Engineer: The target is a Crp/Fnr family transcriptional regulator from Methylobacterium.

Target sequence: MLNPFIQKLGRRFVLSGAEEKALTDASARVRDVPSRTALISEGDVPDHVHLIHRGFACRYKVLPGGGRSIVAFLIPGDFCDLNVSILGEMDHSIGTISSCDVVRICDLNVSILGEMDHSIGTISSCDVVRIPRSVMNDLSGKHPGLNRALQWAGLVDEAILREWLVCMGRRSA

Starting minibinder sequence: NSLFYKKEKELKYESDGKTETAEVLLFFDSETGELLGIIMALPEEISDDDLDQILPKLEEIVKEYQ

Computed backbone of the complex, before any changes:
């Protein structure tokens, strides 16, 4: 079965047969996760990259009082924990070296995952693929096409989050 | 020439006897037309019962563009 991340790329990125096989092989551990299950908690430092293969999940924050605030929805082909460093830590690196403004885009590395500043949970039952960080790091290091595709996915996630902020700012209750 | 284009949809669900409307934004790859992501404007806190109504409607919307 074709990897849903590869399907999401469509014709924008043409991965080599070797790249496609490498990602498919790394995606062998599929877990069926019930609905309403926390996959990643705020504050976690995941040792695996999580890919939604089937179903719906969400990014959320836990509110004072225990309720949750949904920040974004995740669909098949989405990585749950690709952009943690972009959301939380890139300003510190930029503040140190002004010539590094471009570095944060080029340094998007799935294997370098910081602390999650939000939680991930399933909404429906999901098939979730877990790829060890070391394996994903090795793949992105060996495969320039896959590395570029992962950088693209990170930029997409960032753009969607910026639009979410605009959407929430326009809400009147 | 944006990297994405957007479509807006409305999703209606029942909460506490009232019909609520949520704005749904669908994001597409401008080059390929693939659905990249979904944003839904929901109340700050949403109940499990409300999510149970929303999920099948969201699935229907996603299928329309898959």
């Amino acid at each position: 079965m074709l990897n849903p991340f590869i399907q999401k790329l469509g014709r924008r990125f043409v991965l080599s047969g070797a790249e496609e096989k490498a990602l498919t092989d790394a995606s062998a551990r599929v877990r069926d996760v019930p609905s309403r299950t926390a996959l990643i908690s705020e504050g976690d430092v995941p040792d695996h990259v999580h890919l939604i293969h089937r179903g719906f999940a969400c990014r959320y924050k836990v509110l004072p009082g225990g309720g949750r605030s949904i920040v974004a929805f995740l669909i098949p082909g989405d990585f749950c924990d690709l952009n943690v460093s972009i959301l939380g830590e890139m300003d510190h690196s930029i503040g140190t070296i002004s010539s590094c403004d471009v570095v944060r885009i080029c340094d998007l590395n799935v294997s370098i995952l910081g602390e999650m500043d939000h939680s991930i949970g399933t909404i429906s039952s999901c098939d979730v693929v877990r790829i060890p960080r070391s394996v994903m790091n090795d793949l992105s290091g060996k495969h320039p096409g896959l590395n570029r595709a992962l950088q693209w996915a990170g930029l997409v996630d960032e753009a969607i989050l910026r639009e979410w902020l605009v959407c929430m700012g326009r809400r009147s209750a | 020439n944006s990297l994405f284009y957007k479509k807006e949809k409305e999703l209606k669900y029942e909460s506490d006897g009232k019909t609520e409307t949520a704005e749904v934004l669908l994001f597409f790859d401008s080059e390929t037309g693939e659905l990249l992501g979904i944003i839904m404007a929901l109340p700050e806190e949403i109940s499990d019962d409300d999510l149970d109504q929303i999920l099948p409607k969201l699935e229907e919307i996603v299928k329309e563009y898959q």

Analyst: All structures and binding effects here are computed predictions, not experimental measurements.

Engineer: Suppose the binder carries Glu34 to Pro, Leu35 to Asn and Leu36 to Glu. Would it be a poorer binder?

Analyst: Yes, it is predicted to be poorer, so the starting design remains the current lead. There, Leu35 rests on target Ile75, and Leu36 lies against target Lys8 and Val156, with a backbone hydrogen bond to Lys8. Polar replacements may suit these greasy contacts badly, but the variant has no reliable bound structure to check.

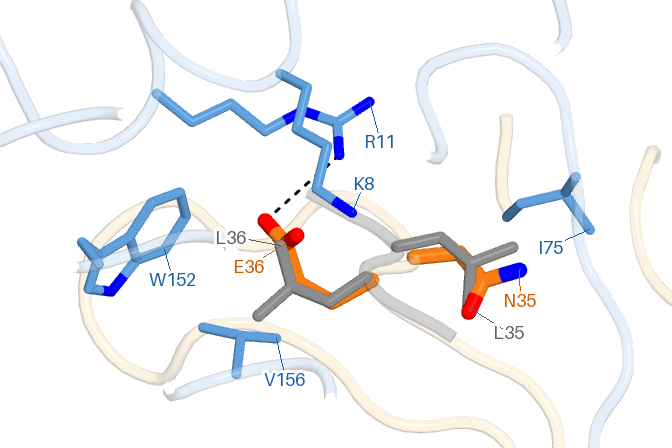
Leu36 to Glu and Leu35 to Asn near target Lys8, Ile75 and Val156, with old side chains gray, new ones orange and target residues blue. Only one of the repeated predictions is pictured each time, with dashes for its possible hydrogen bonds; some don't hold up in repeat predictions, and the text doesn't count them.

Engineer: Is the variant with Lys6 to Arg and Glu59 to Gln a stronger binder?

Analyst: No, it is modelled to bind about as well, and neither change is kept. Arg6 preserves the salt bridge to target Glu163 but sits near the like charge of target Arg170. Gln59 leans on target Phe56 as glutamate does, suggesting that this contact needs no charge.

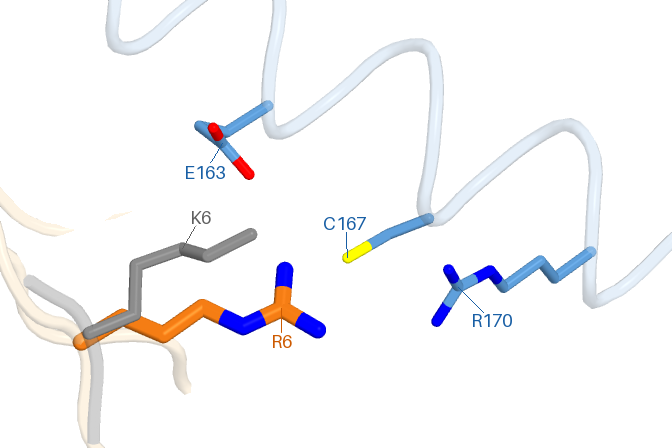
Lys6 to Arg, with target Glu163, Cys167 and Arg170.

Engineer: Describe how predicted affinity responds to Lys6 to Met, Glu23 to Asp and Asp48 to Thr.

Analyst: Predicted affinity holds steady, and the current lead stays. Met6 still touches target Glu163 and Thr48 still holds target Arg36, but all three positions give up their salt bridges, including Glu23's to target Arg171. Those charge pairs appear dispensable here.

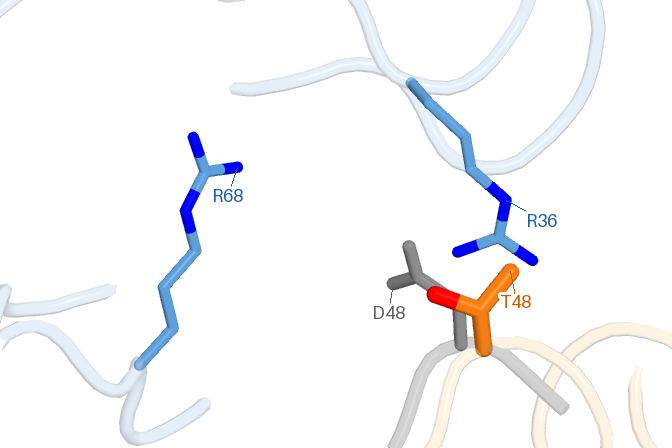
Asp48 to Thr, with target Arg36 and Arg68.

Engineer: True or false: Glu31 to Arg, Glu34 to Gln, Leu35 to Arg and Val62 to Phe together strengthen binding.

Analyst: False; predicted binding is essentially unchanged, and none is adopted. Arg31 replaces a salt bridge to target Arg12 with a like-charge encounter. Gln34 settles against target Lys8 and Gly10, Arg35 retains target Ile75, and Phe62 reaches beyond target Phe56 to Ile75 and Pro76. Gains and losses may cancel.

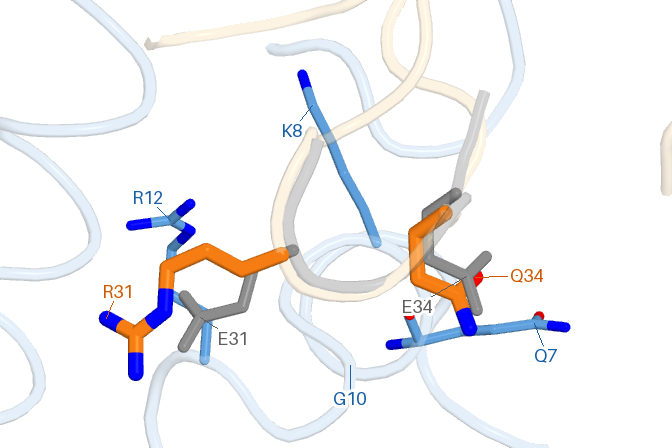
Glu34 to Gln and Glu31 to Arg, with target Lys8, Gly10 and Arg12.

Engineer: Suppose the changes are Phe4 to Trp, Asp48 to Tyr, Leu55 to Phe and Leu58 to Arg. Would binding suffer?

Analyst: Yes, the prediction is far poorer, and the set is dropped. In the current lead, Phe4 touches target Val156 and Ala159, Asp48 pairs with target Arg36 and Arg68, and both helix leucines meet target Phe56. Added bulk and a charge at 58 could disrupt this fit, though the variant cannot be placed with confidence.

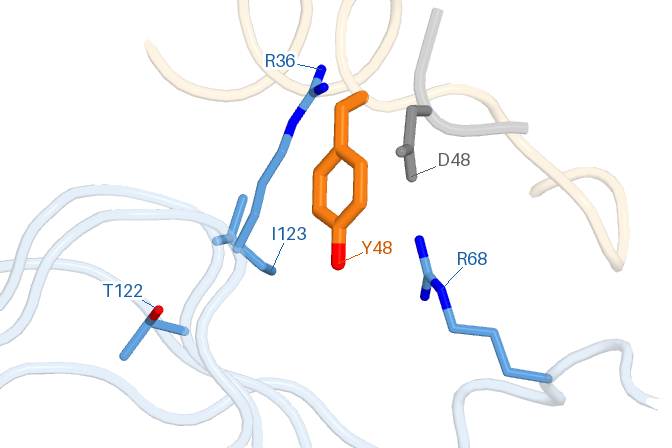
Asp48 to Tyr, with target Arg36, Arg68 and Ile123.

Engineer: Is the variant with Lys6 to Gly, Leu35 to Ala, Glu45 to Asp and Ile46 to Asn stronger?

Analyst: No, it is predicted to be weaker and is set aside. The original residues touch target Glu163, Ile75, Gly67 and Ile70, respectively. Shorter or more polar side chains plausibly cover less of that surface, but how this variant docks is uncertain.

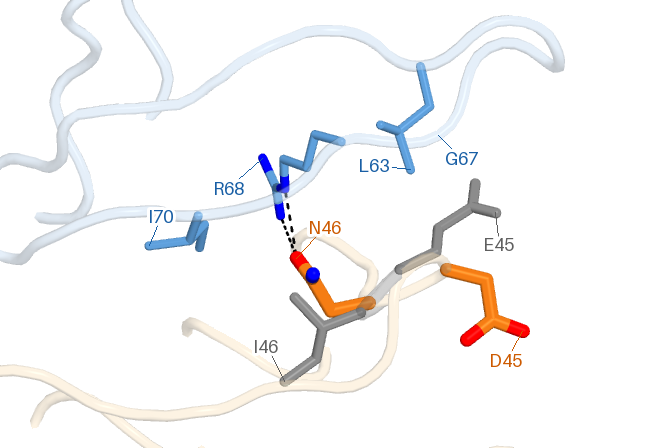
Ile46 to Asn and Glu45 to Asp, with target Gly67 and Ile70.

Engineer: What happens to predicted affinity with Asp29 to Lys, Asp48 to Asn and Leu55 to Phe?

Analyst: It holds steady, leaving the current lead in place. Lys29 loses target Arg12, Asn48 hydrogen-bonds to target Arg68, and Phe55 exchanges target Ser124 for Phe73. The binder shifts, and its Asp49 gains a salt bridge to target Arg36, perhaps compensating. Phe55 is therefore tolerable in some combinations.

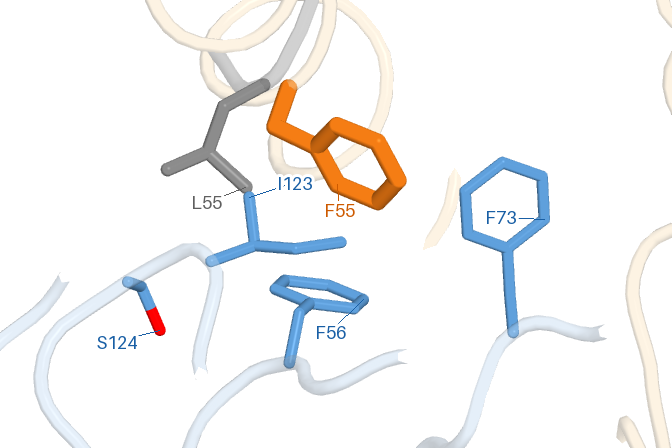
Leu55 to Phe, with target Phe56, Phe73 and Ile123.

Engineer: True or false: Leu3 to His, Asp48 to Ser and Glu59 to Phe strengthen binding.

Analyst: False; computed binding is about the same, so nothing carries forward. His3 keeps target Trp152 and adds a hydrogen bond to target Arg12, while Phe59 spans target Phe56 and Ser124. These additions may offset Ser48, which loses aspartate's salt bridges and only grazes target Arg36.

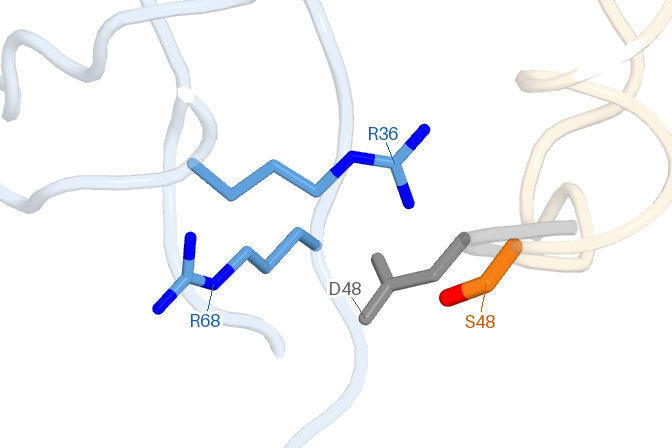
Asp48 to Ser, with target Arg36 and Arg68.

Engineer: Suppose Phe4 to Lys, Glu44 to Gln and Glu45 to Ser are present. Would the binder be poorer?

Analyst: No, it is predicted to be about as good, and the current lead stands. Lys4 lets go of target Val156 and Ala159, Gln44 loses a backbone hydrogen bond to target Ser69, and Ser45 only brushes target Gly67. Binder Leu3 picks up target Ala159, which may cover part of the loss.

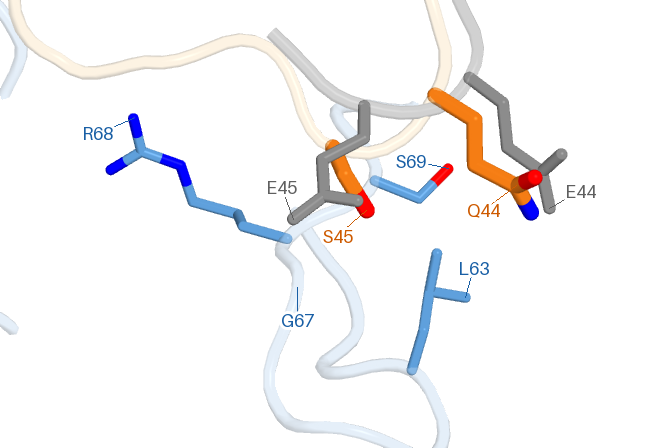
Glu44 to Gln and Glu45 to Ser, with target Leu63, Gly67 and Ser69.

Engineer: Do Asp29 to Leu, Glu44 to Lys and Leu51 to Phe make a stronger binder?

Analyst: No, a weaker one by prediction, so they are discarded. They remove Asp29's salt bridge to target Arg12, reverse a loop charge beside target Leu63, and enlarge the helix residue on target Ile70. Lost acidity or crowding might be responsible; without a dependable complex, the cause stays open.

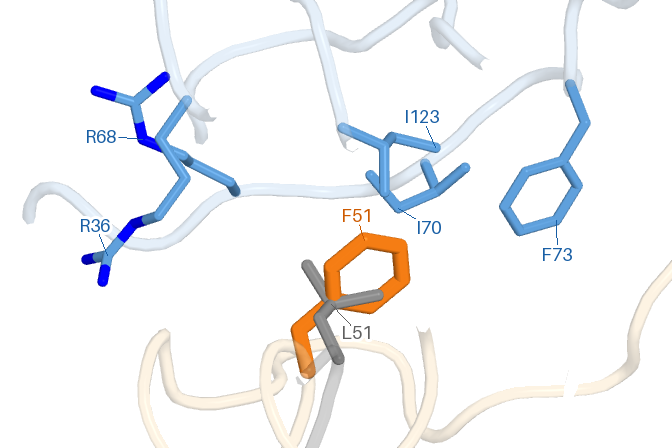
Leu51 to Phe, with target Ile70, Phe73 and Ile123.

Engineer: Describe the effect of Asp29 to Glu, Leu36 to Ala and Glu59 to Asp.

Analyst: Predicted affinity falls, and the current lead is retained. The changes beside target Arg12 and Phe56 conserve charge, whereas Ala36 removes most of a side chain lying on target Lys8 and Val156. That echoes the first step and makes losing Leu36 a suspect, although neither step isolates it or yields a trustworthy structure.

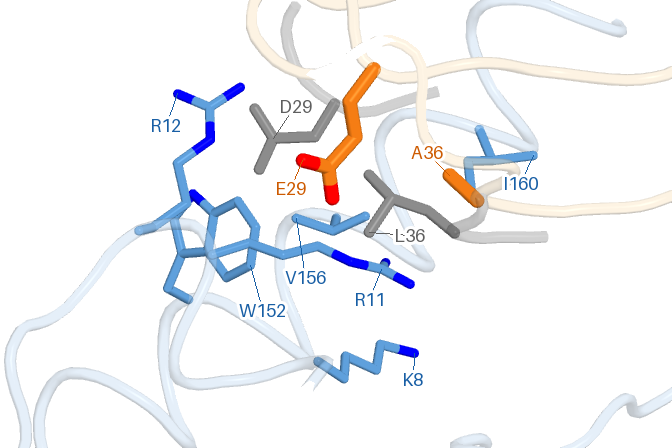
Leu36 to Ala and Asp29 to Glu, with target Lys8, Arg12 and Val156.

Engineer: True or false: Thr32 to Trp, Gly37 to Tyr and Leu55 to Tyr strengthen binding.

Analyst: False; predicted binding gets weaker, and all are dropped. Thr32 lies against target Arg11 and Arg12, strand residue Gly37 skims target Ile75 and Ile160, and Leu55 meets target Phe56, Ile123 and Ser124. There may be too little room for three large rings, but the new arrangement is unresolved.

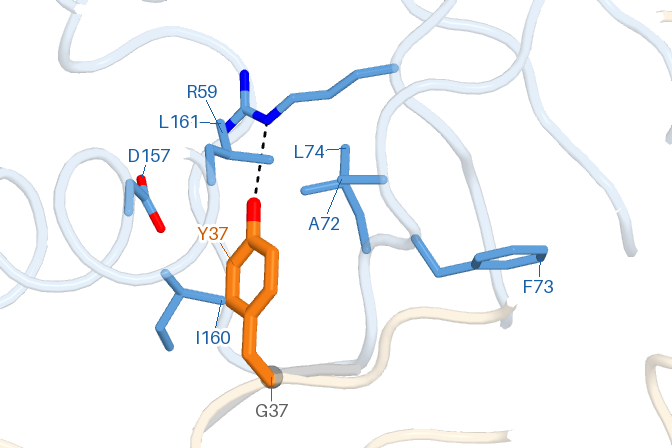
Gly37 to Tyr, with target Phe73, Asp157 and Ile160.

Engineer: Suppose the binder has Ser2 to Pro, Phe27 to Trp and Ala41 to Lys. Would it bind more poorly?

Analyst: No, it is predicted to bind better and becomes the current lead. Trp27 adds target Ala159 to its contacts with Ile160 and Glu163. Lys41 leaves target Arg171 for Trp164 and Met168, which may suit its long hydrocarbon stem. Pro2 makes no lasting contact. Broader coverage of this target helix is a plausible reason, but no single change can be credited.

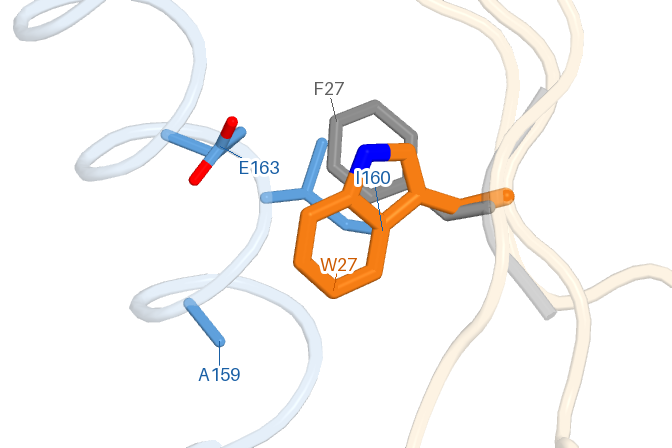
Phe27 to Trp, with target Ala159, Ile160 and Glu163.

Engineer: Is the variant adding Glu44 to Ser and Leu55 to Val stronger?

Analyst: Yes, it is modelled as stronger, and both changes carry forward. Ser44 keeps the backbone hydrogen bond to target Ser69. Val55 retains target Ile123 but releases Phe56 and Ser124, while binder Asp49 gains a salt bridge to target Arg36. The smaller side chain may let the binder's helix seat differently.

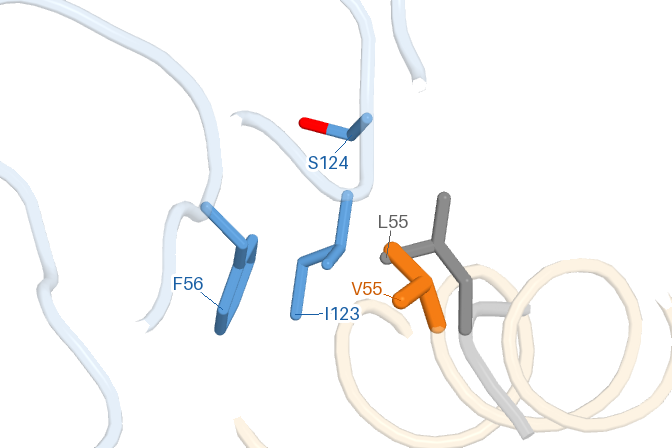
Leu55 to Val, with target Phe56, Ile123 and Ser124.

Engineer: How does predicted affinity respond to Lys18 to Glu and Glu34 to Ile?

Analyst: It holds steady, so neither is kept. Position 18 has no stable target contact either way. In the current lead, Glu34 hydrogen-bonds to target Gln7, touches Lys8 and pairs with Arg11. Ile34 keeps only Lys8, suggesting those polar links bring little net benefit.

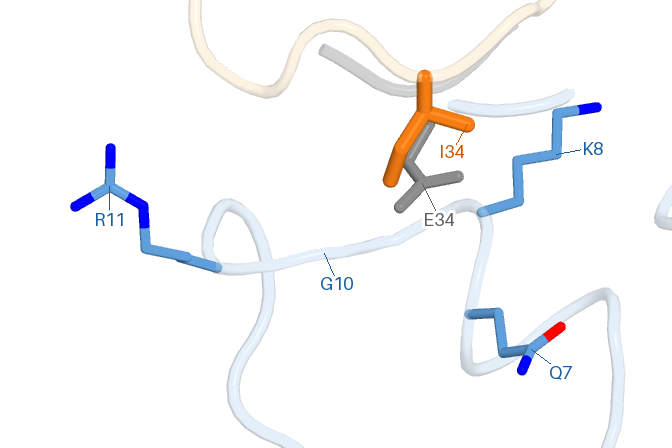
Glu34 to Ile, with target Gln7, Lys8 and Arg11.

Engineer: True or false: Glu34 to Ile strengthens binding alongside Val24 to Ile and Ile54 to Val.

Analyst: False; expected binding is essentially unchanged, and the current lead stays. Positions 24 and 54 do not engage the target steadily, and Ile34 again touches only target Lys8. Elsewhere contacts trade off, with target Trp152 gaining binder Leu36 and losing binder Phe4.

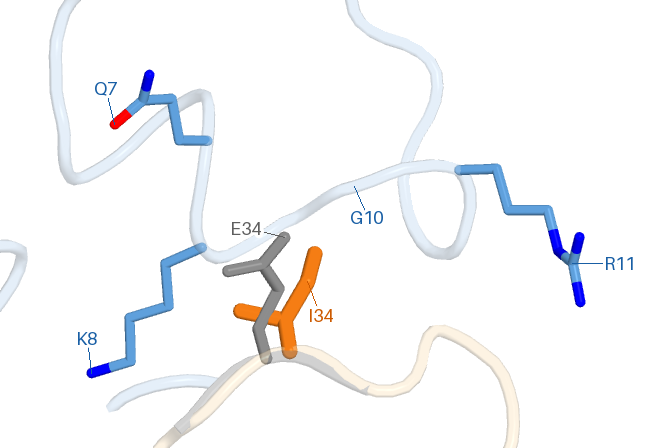
Glu34 to Ile, with target Gln7, Lys8, Gly10 and Arg11.

Engineer: Suppose Glu34 to Ile comes with Ala22 to Gly and Trp27 to Ser. Would that binder be poorer?

Analyst: No, it is predicted to be better and takes over as the current lead. Gly22 has no steady contact, Ile34 rests on target Lys8, and Ser27 surrenders the ring's packing, hardly reaching target Ile160. However, binder Phe4 gains that Ile160, and binder Ile38 gains a backbone hydrogen bond to target Trp164. Rearrangement may matter, since the changed residues' own contacts do not explain the improvement.

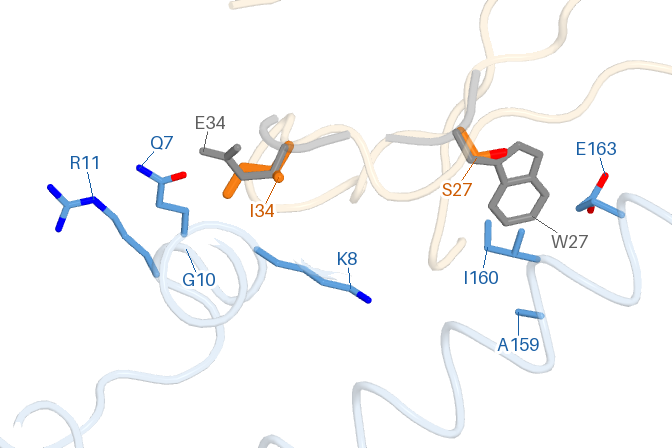
Glu34 to Ile and Trp27 to Ser, with target Lys8, Ile160 and Glu163.

Engineer: Is the variant with Leu25 to Ile, Ser27 to Phe, Ser30 to Pro and Leu42 to Lys stronger?

Analyst: Yes, stronger by prediction, and all four are kept. Phe27 restores packing against target Ile160 and Glu163. Ile25 and Pro30 just brush target Cys167 and Arg12, respectively, while Lys42 abandons target Ile70 and Phe73. Binder Met40 now covers that Ile70, and binder Ile38 swaps its bond to target Trp164 for a backbone-to-backbone hydrogen bond with Phe73. Better strand pairing may contribute, though the changes' effects cannot be separated.

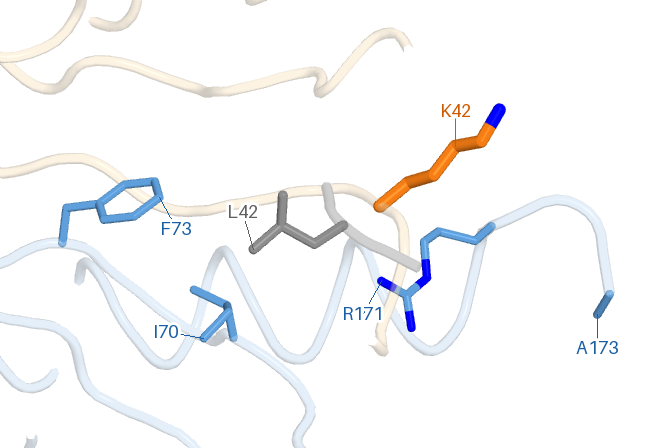
Leu42 to Lys, with target Ile70, Phe73 and Arg171.

Engineer: Which design is best overall?

Analyst: This last one, which is predicted to bind far better than the start and has a confidently modelled interface. It carries Pro2, Gly22, Ile25, Pro30, Ile34, Lys41, Lys42, Ser44 and Val55, with position 27 back to Phe.

Final sequence: NPLFYKKEKELKYESDGKTETGEVILFFDPETGILLGIIMKKPSEISDDDLDQIVPKLEEIVKEYQ

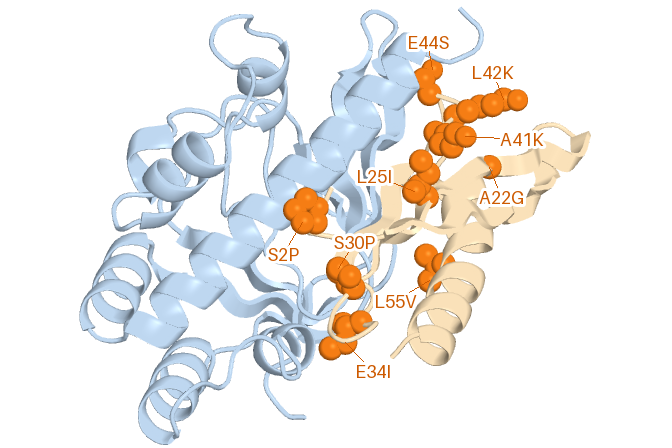
The final complex, with the target pale blue, the binder pale orange and side chains that differ from the start as orange spheres.

Engineer: What does this target want from a binder?

Analyst: The predictions favor a hydrophobic central strand. Binder Leu36 lies on target Lys8, Trp152 and Val156, Ile39 meets target Trp164, and Ile38 and Met40 pair their backbones with target Phe73 and Val71. Binder Leu3, Phe4 and Phe27 cover the target helix from Leu155 to Glu163, although neither ring appears indispensable. On the binder's helix, aliphatic residues at 51, 54, 55, 58 and 62 suit the patch formed by target Phe56, Phe73, Ile75 and Ile123.

Around that core, the models place acids at binder 29 and 31 by target Arg12, acids at 48, 49 and 52 by target Arg36 or Arg68, and Lys6 by target Glu163. Several of these salt bridges can go with little predicted cost.

The predictions argue against a small or charged residue at binder 36, against trimming Leu35 and Ile46 together, and against combinations that put large rings at 37 or 51 or a charge at 58. Each of those cautions is inferred from changes made in groups.